Client: A tryptophan sits amid the helical site on my target, a RelE/ParE family toxin from a gammaproteobacterial type II toxin-antitoxin system.

The target is: MSSKYKIRKKALMDLEKIWLYTFNHWGVEQADDYVRLITDKFEWLAENPKAGQPRHEIKSGYLSALAGSHLIFYKLTRHQPDIVSVIHQKADISSRVGSPKEKFLP

My starting nanobody is: QWQLVESGGGLVQAGGSLRLSCTASGFTFSDVIMGWYRQTAGNEREWVALIFTSGETKYADSVKGRFTISRDNAKNTVYLQMNSLKPEDTAVYYCTALSLSSRPRGFQYYWGQGTPVTVSS

How do they meet?

Consultant: Every structure and outcome here is a computer prediction, not a measurement. Numbering runs sequentially along each chain, without an antibody scheme. That tryptophan, target Trp19, touches binder Leu50 and Phe52 in CDR2, and Leu98 and Phe107 in CDR3. Nearby, target Glu16 and Asp32 hydrogen-bond to binder Thr53 and Tyr109, respectively.

Client: What does changing the binder's Arg103 to His do?

Consultant: It is predicted to strengthen binding. In CDR3, arginine rests against target Met1, whereas histidine lies against target Tyr5 and hydrogen-bonds to its backbone, perhaps anchoring the loop better. This mutant becomes the parent, the design on which substitutions are made and judged.

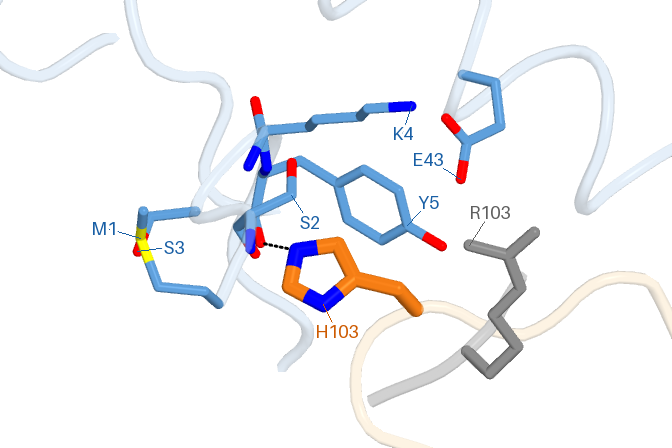
Arg103 to His, old side chain gray and new orange, with target residues including Met1 and Tyr5 in blue. In every panel, a dashed line is a polar contact in that particular model; the text goes by what most predictions agree on, which may be fewer bonds.

Client: And Phe107 to Glu?

Consultant: It scores level with the parent, which stays. The ring's contacts with target Glu16, Trp19 and Val35 disappear, and glutamate finds no lasting partner. Binder Leu100 takes over those residues, which may compensate.

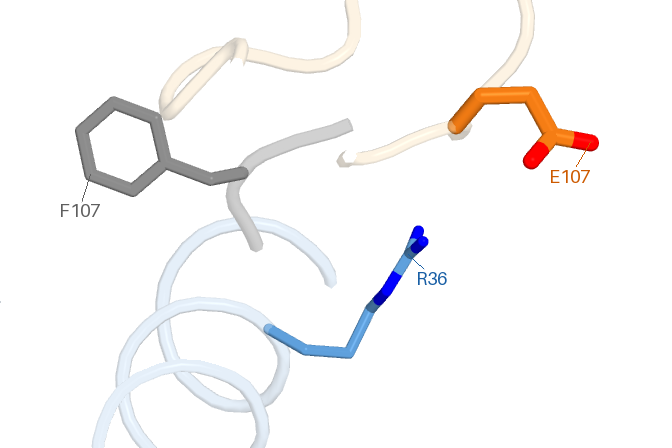
Phe107 to Glu near target Arg36, with the old binder overlaid on the new pose.

Client: What about Ser102 to Phe, also in CDR3?

Consultant: The modelled interaction gets weaker, so serine remains. Neither residue holds a steady contact, but neighboring His103 loses target Tyr5, suggesting that the added bulk disturbs the loop.

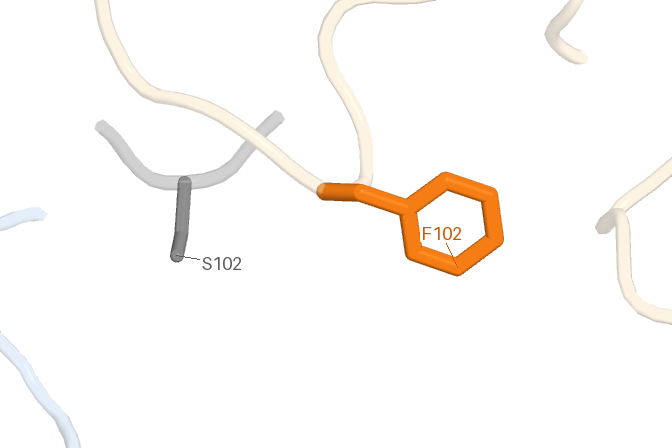
Ser102 to Phe, with the old binder overlaid on the new pose and no target residue near enough to draw.

Client: Phe52 to Arg, in CDR2?

Consultant: That scores far below the parent and is dropped. Arginine forms a salt bridge with target Glu16 but gives up the ring's contact with Trp19. Binder Thr53 also loses its backbone hydrogen bond to Glu16, and binder Asp31 its salt bridge to target Lys9. The new charge pair apparently cannot repay those losses.

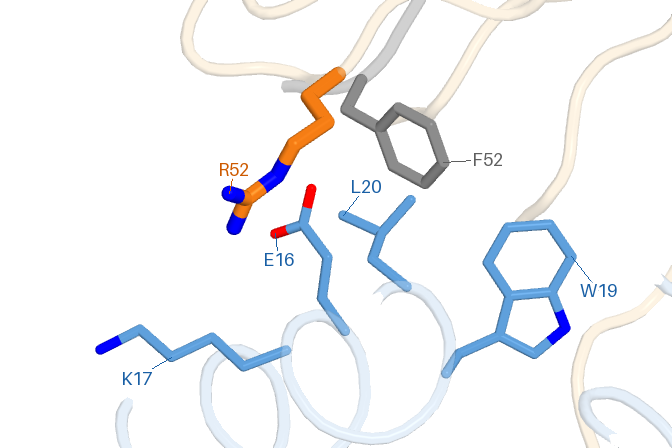
Phe52 to Arg beside target Glu16, Trp19 and Leu20.

Client: Suppose Leu100 to Phe, His103 to Pro and Phe107 to Ile come together?

Consultant: Predicted binding is about unchanged, and none is kept. Phe100 reaches target Glu16, Trp19 and Val35, while Ile107 sits against target Asp32, Val35 and Arg36. Pro103 lets go of target Tyr5, so gains and losses may cancel.

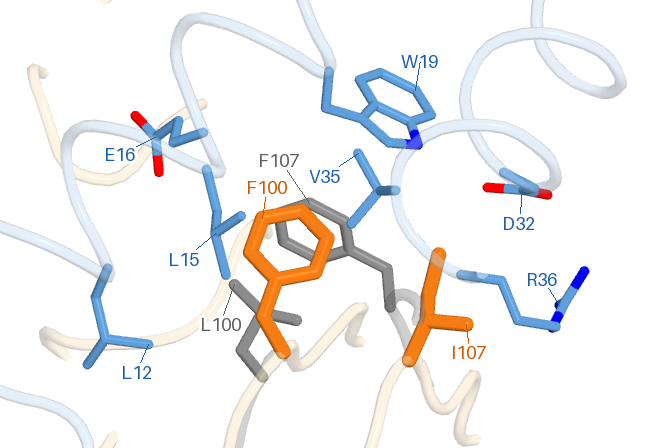
Leu100 to Phe and Phe107 to Ile, with target Trp19, Asp32 and Val35.

Client: How does Phe52 to Leu fare?

Consultant: It scores about the same, so phenylalanine stays. Leucine keeps target Glu16 and Leu20 but misses Trp19, which binder Ile33 now touches. A smaller hydrophobic side chain seems tolerable here.

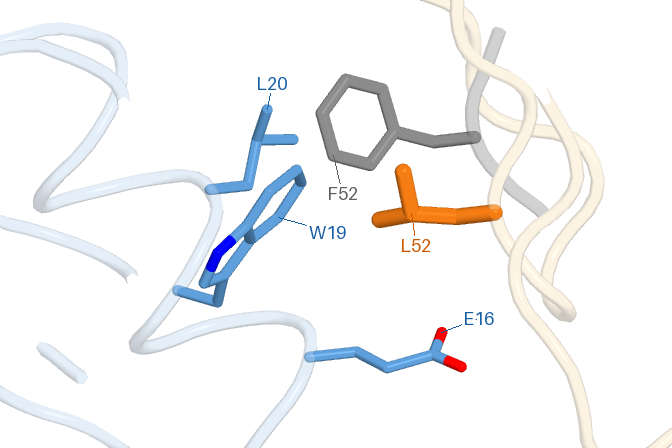
Phe52 to Leu beside target Glu16, Trp19 and Leu20.

Client: And Leu100 to Phe alone?

Consultant: The modelled interaction gets stronger, making this the new parent. Leucine touches target Leu12 and Leu15; phenylalanine spans Leu15, Glu16, Trp19 and Val35, and its broad ring probably fills this largely nonpolar patch better. Binder Ser102 also replaces His103 against target Tyr5, and framework Trp47 gains target Val28.

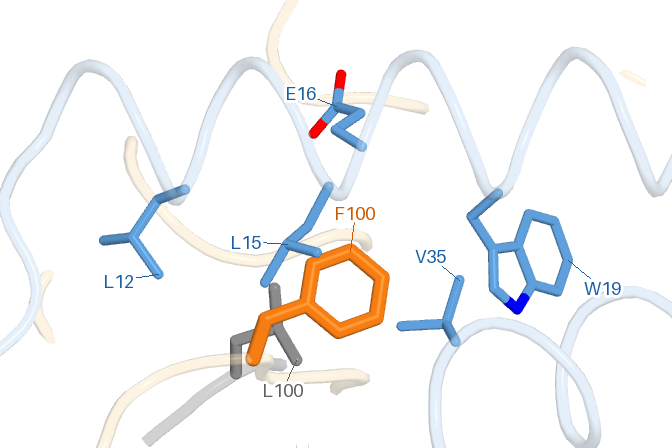
Leu100 to Phe among target Leu15, Glu16, Trp19 and Val35.

Client: What of Thr53 to Val, Ser101 to Arg and Ser102 to Asn?

Consultant: Together they are predicted to weaken binding greatly, and are discarded. Valine lacks threonine's hydroxyl, and the position's hydrogen bonds to target Glu16 vanish. Asn102 loses target Tyr5, while Arg101 only grazes target Leu12. The lost bonds are plausible causes, but no single substitution can be blamed.

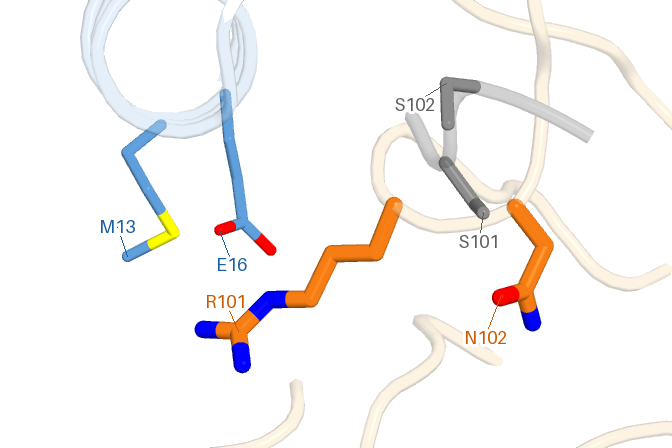
Ser101 to Arg and Ser102 to Asn with target Met13 and Glu16, the old binder overlaid on the new pose.

Client: Phe100 to Val?

Consultant: This mutant scores far below the parent, so the ring stays. Valine touches only target Leu12 and seems too short to reach the patch around Trp19 and Val35.

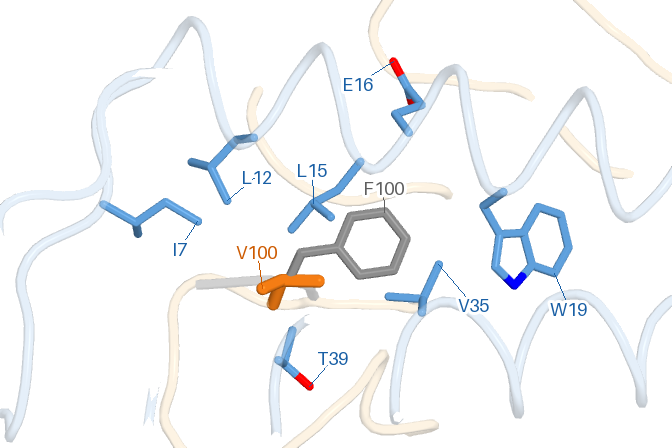
Phe100 to Val with target Leu12, Leu15, Trp19 and Val35.

Client: What happens with Tyr109 to Pro, in CDR3?

Consultant: The modelled interaction gets much weaker, and tyrosine is retained. It leans on target Asp32 and hydrogen-bonds to it, whereas proline merely brushes Asp32 and Arg36. Proline cannot donate that bond and may also constrain the backbone.

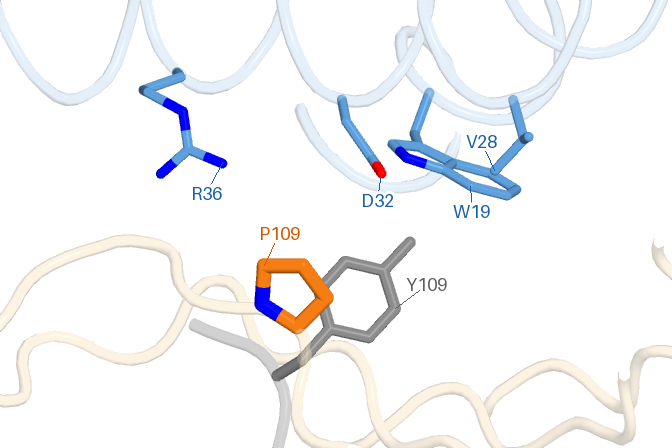
Tyr109 to Pro near target Asp32 and Arg36.

Client: And Phe107 to Val?

Consultant: It is predicted to weaken binding sharply and is not kept. In this parent, the ring stretches across target Asp32, Val35, Arg36 and Thr39. Valine keeps only Asp32, probably for lack of reach.

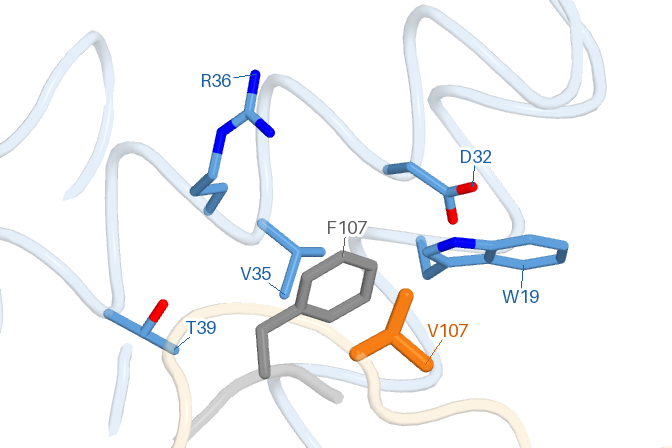
Phe107 to Val facing target Asp32, Val35, Arg36 and Thr39.

Client: How about Asp31 to Trp in CDR1, with Ser102 to Met and Pro104 to Leu?

Consultant: The trio scores below the parent and is set aside. Nonpolar contacts replace Asp31's salt bridge to target Lys9 and Ser102's hydrogen bond to target Tyr5, while Leu104 hardly reaches target Arg36. The binder also shifts on the target, so the cause is hard to locate.

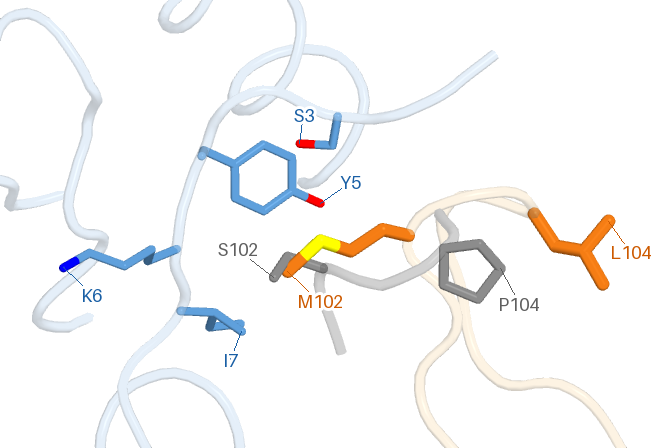
Ser102 to Met and Pro104 to Leu near target Tyr5 and Ile7.

Client: Lys58 to Trp, in CDR2?

Consultant: The modelled interaction gets weaker, so lysine stays. Both side chains touch target Leu20 and Phe23, but tryptophan only rests against Asn24, where lysine donates a hydrogen bond. That bond appears worth more than extra bulk.

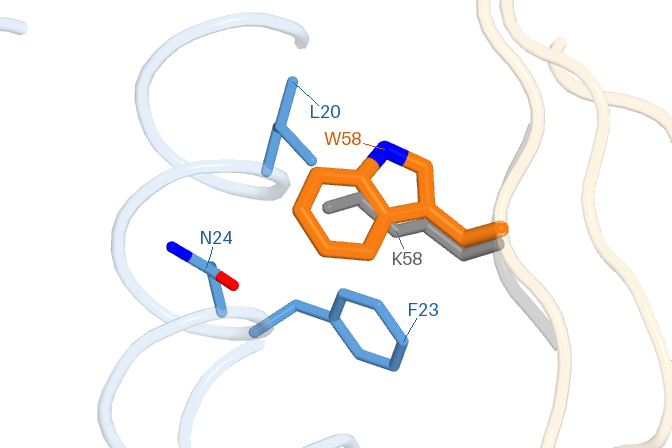
Lys58 to Trp beside target Leu20, Phe23 and Asn24.

Client: What about Thr53 to Phe, Phe107 to Glu and Tyr109 to Trp?

Consultant: This mutant scores roughly even with the parent, which stands. Phe53 loses the side-chain hydrogen bond to target Glu16 but keeps the backbone one and adds Leu12 and Met13. Glu107 forms a salt bridge with target Arg36 yet sits near the like-charged Asp32. Trp109 preserves the bond to Asp32 and adds target Trp19. These trades may balance.

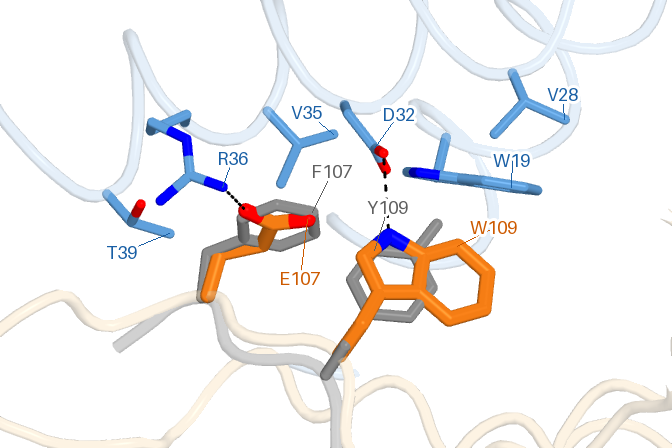
Phe107 to Glu and Tyr109 to Trp with target Trp19, Asp32 and Arg36.

Client: And Ser101 to Ala, Arg105 to Gly and Phe107 to Met?

Consultant: These CDR3 substitutions are predicted to strengthen binding, and all enter the parent. Methionine keeps target Asp32, Val35 and Arg36, though not Thr39, while positions 101 and 105 only skim the target before and after. Binder His103 takes target Tyr5 back from Ser102 and hydrogen-bonds to target Ser3. The loop may settle better, but the credit belongs to the set.

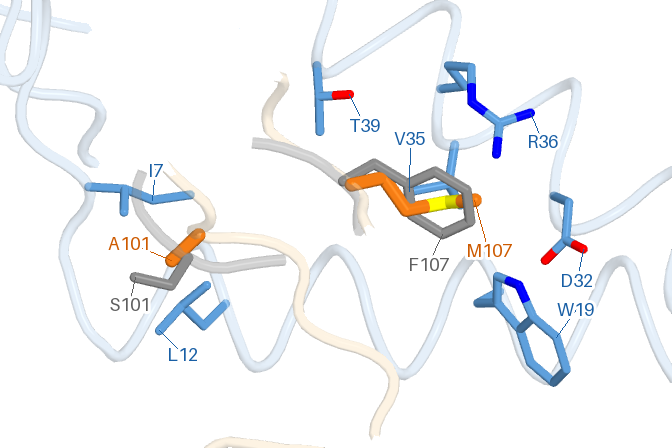
Phe107 to Met and Ser101 to Ala with target Leu12, Asp32, Val35 and Arg36.

Client: Leu50 to Ile?

Consultant: The modelled interaction is essentially unchanged, and leucine remains. Both isomers present similar hydrophobic surfaces to target Trp19 and Phe23.

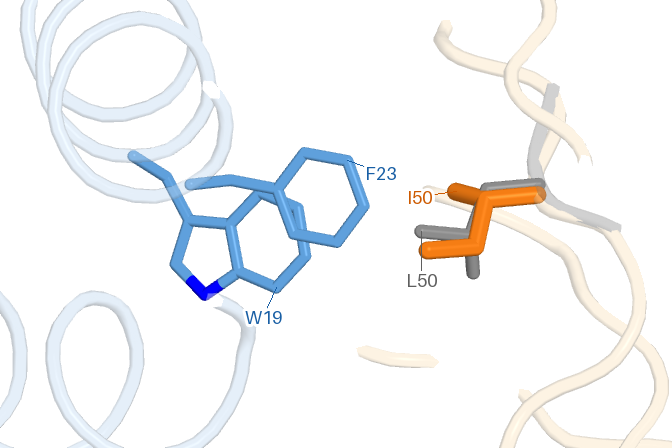
Leu50 to Ile against target Trp19 and Phe23.

Client: What about Leu50 to Asn, Phe100 to Trp and Gly106 to Lys?

Consultant: The combination scores far below the parent and is dropped. Asn50 loses target Phe23 and nearly loses Trp19. Trp100 keeps phenylalanine's partners and adds target Leu12, while Lys106 rests against target Glu43, which glycine only grazes. A polar residue facing the aromatic pair may be costly, though none of the substitutions is isolated.

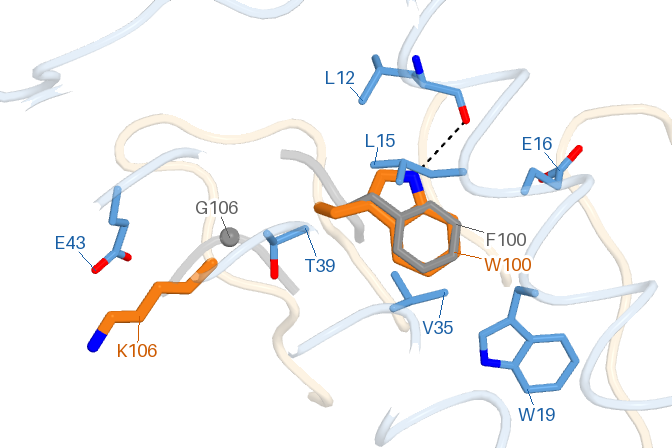
Phe100 to Trp and Gly106 to Lys with target Leu12, Trp19 and Glu43.

Client: Which design comes out best?

Consultant: The one carrying Leu100 to Phe, Ser101 to Ala, Arg103 to His, Arg105 to Gly and Phe107 to Met. It scores far above the start, with a confidently predicted interface.

Its sequence is: QWQLVESGGGLVQAGGSLRLSCTASGFTFSDVIMGWYRQTAGNEREWVALIFTSGETKYADSVKGRFTISRDNAKNTVYLQMNSLKPEDTAVYYCTALSFASHPGGMQYYWGQGTPVTVSS

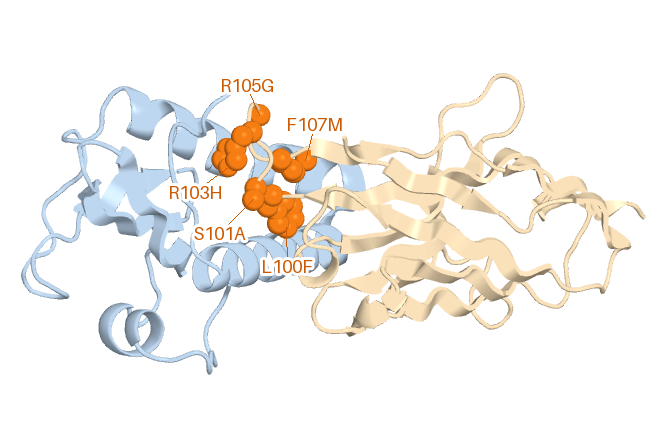
The final complex, target pale blue and binder pale orange, with side chains that differ from the start as orange spheres.

Client: So what does this target want from a binder?

Consultant: The predictions favor hydrophobic cover around target Trp19: phenylalanine at binder position 100, phenylalanine or leucine at 52, and leucine or isoleucine at 50. Alongside Phe100, they favor a side chain at 107 that reaches target Val35 and Arg36, such as methionine or phenylalanine.

Around that core, they favor polar links from binder Thr53 to target Glu16, Lys58 to target Asn24, Tyr109 to target Asp32, and His103 to the target's Ser3 and Tyr5 loop. They disfavor valine at 100 or 107, arginine at 52, proline at 109, phenylalanine at 102 and tryptophan at 58.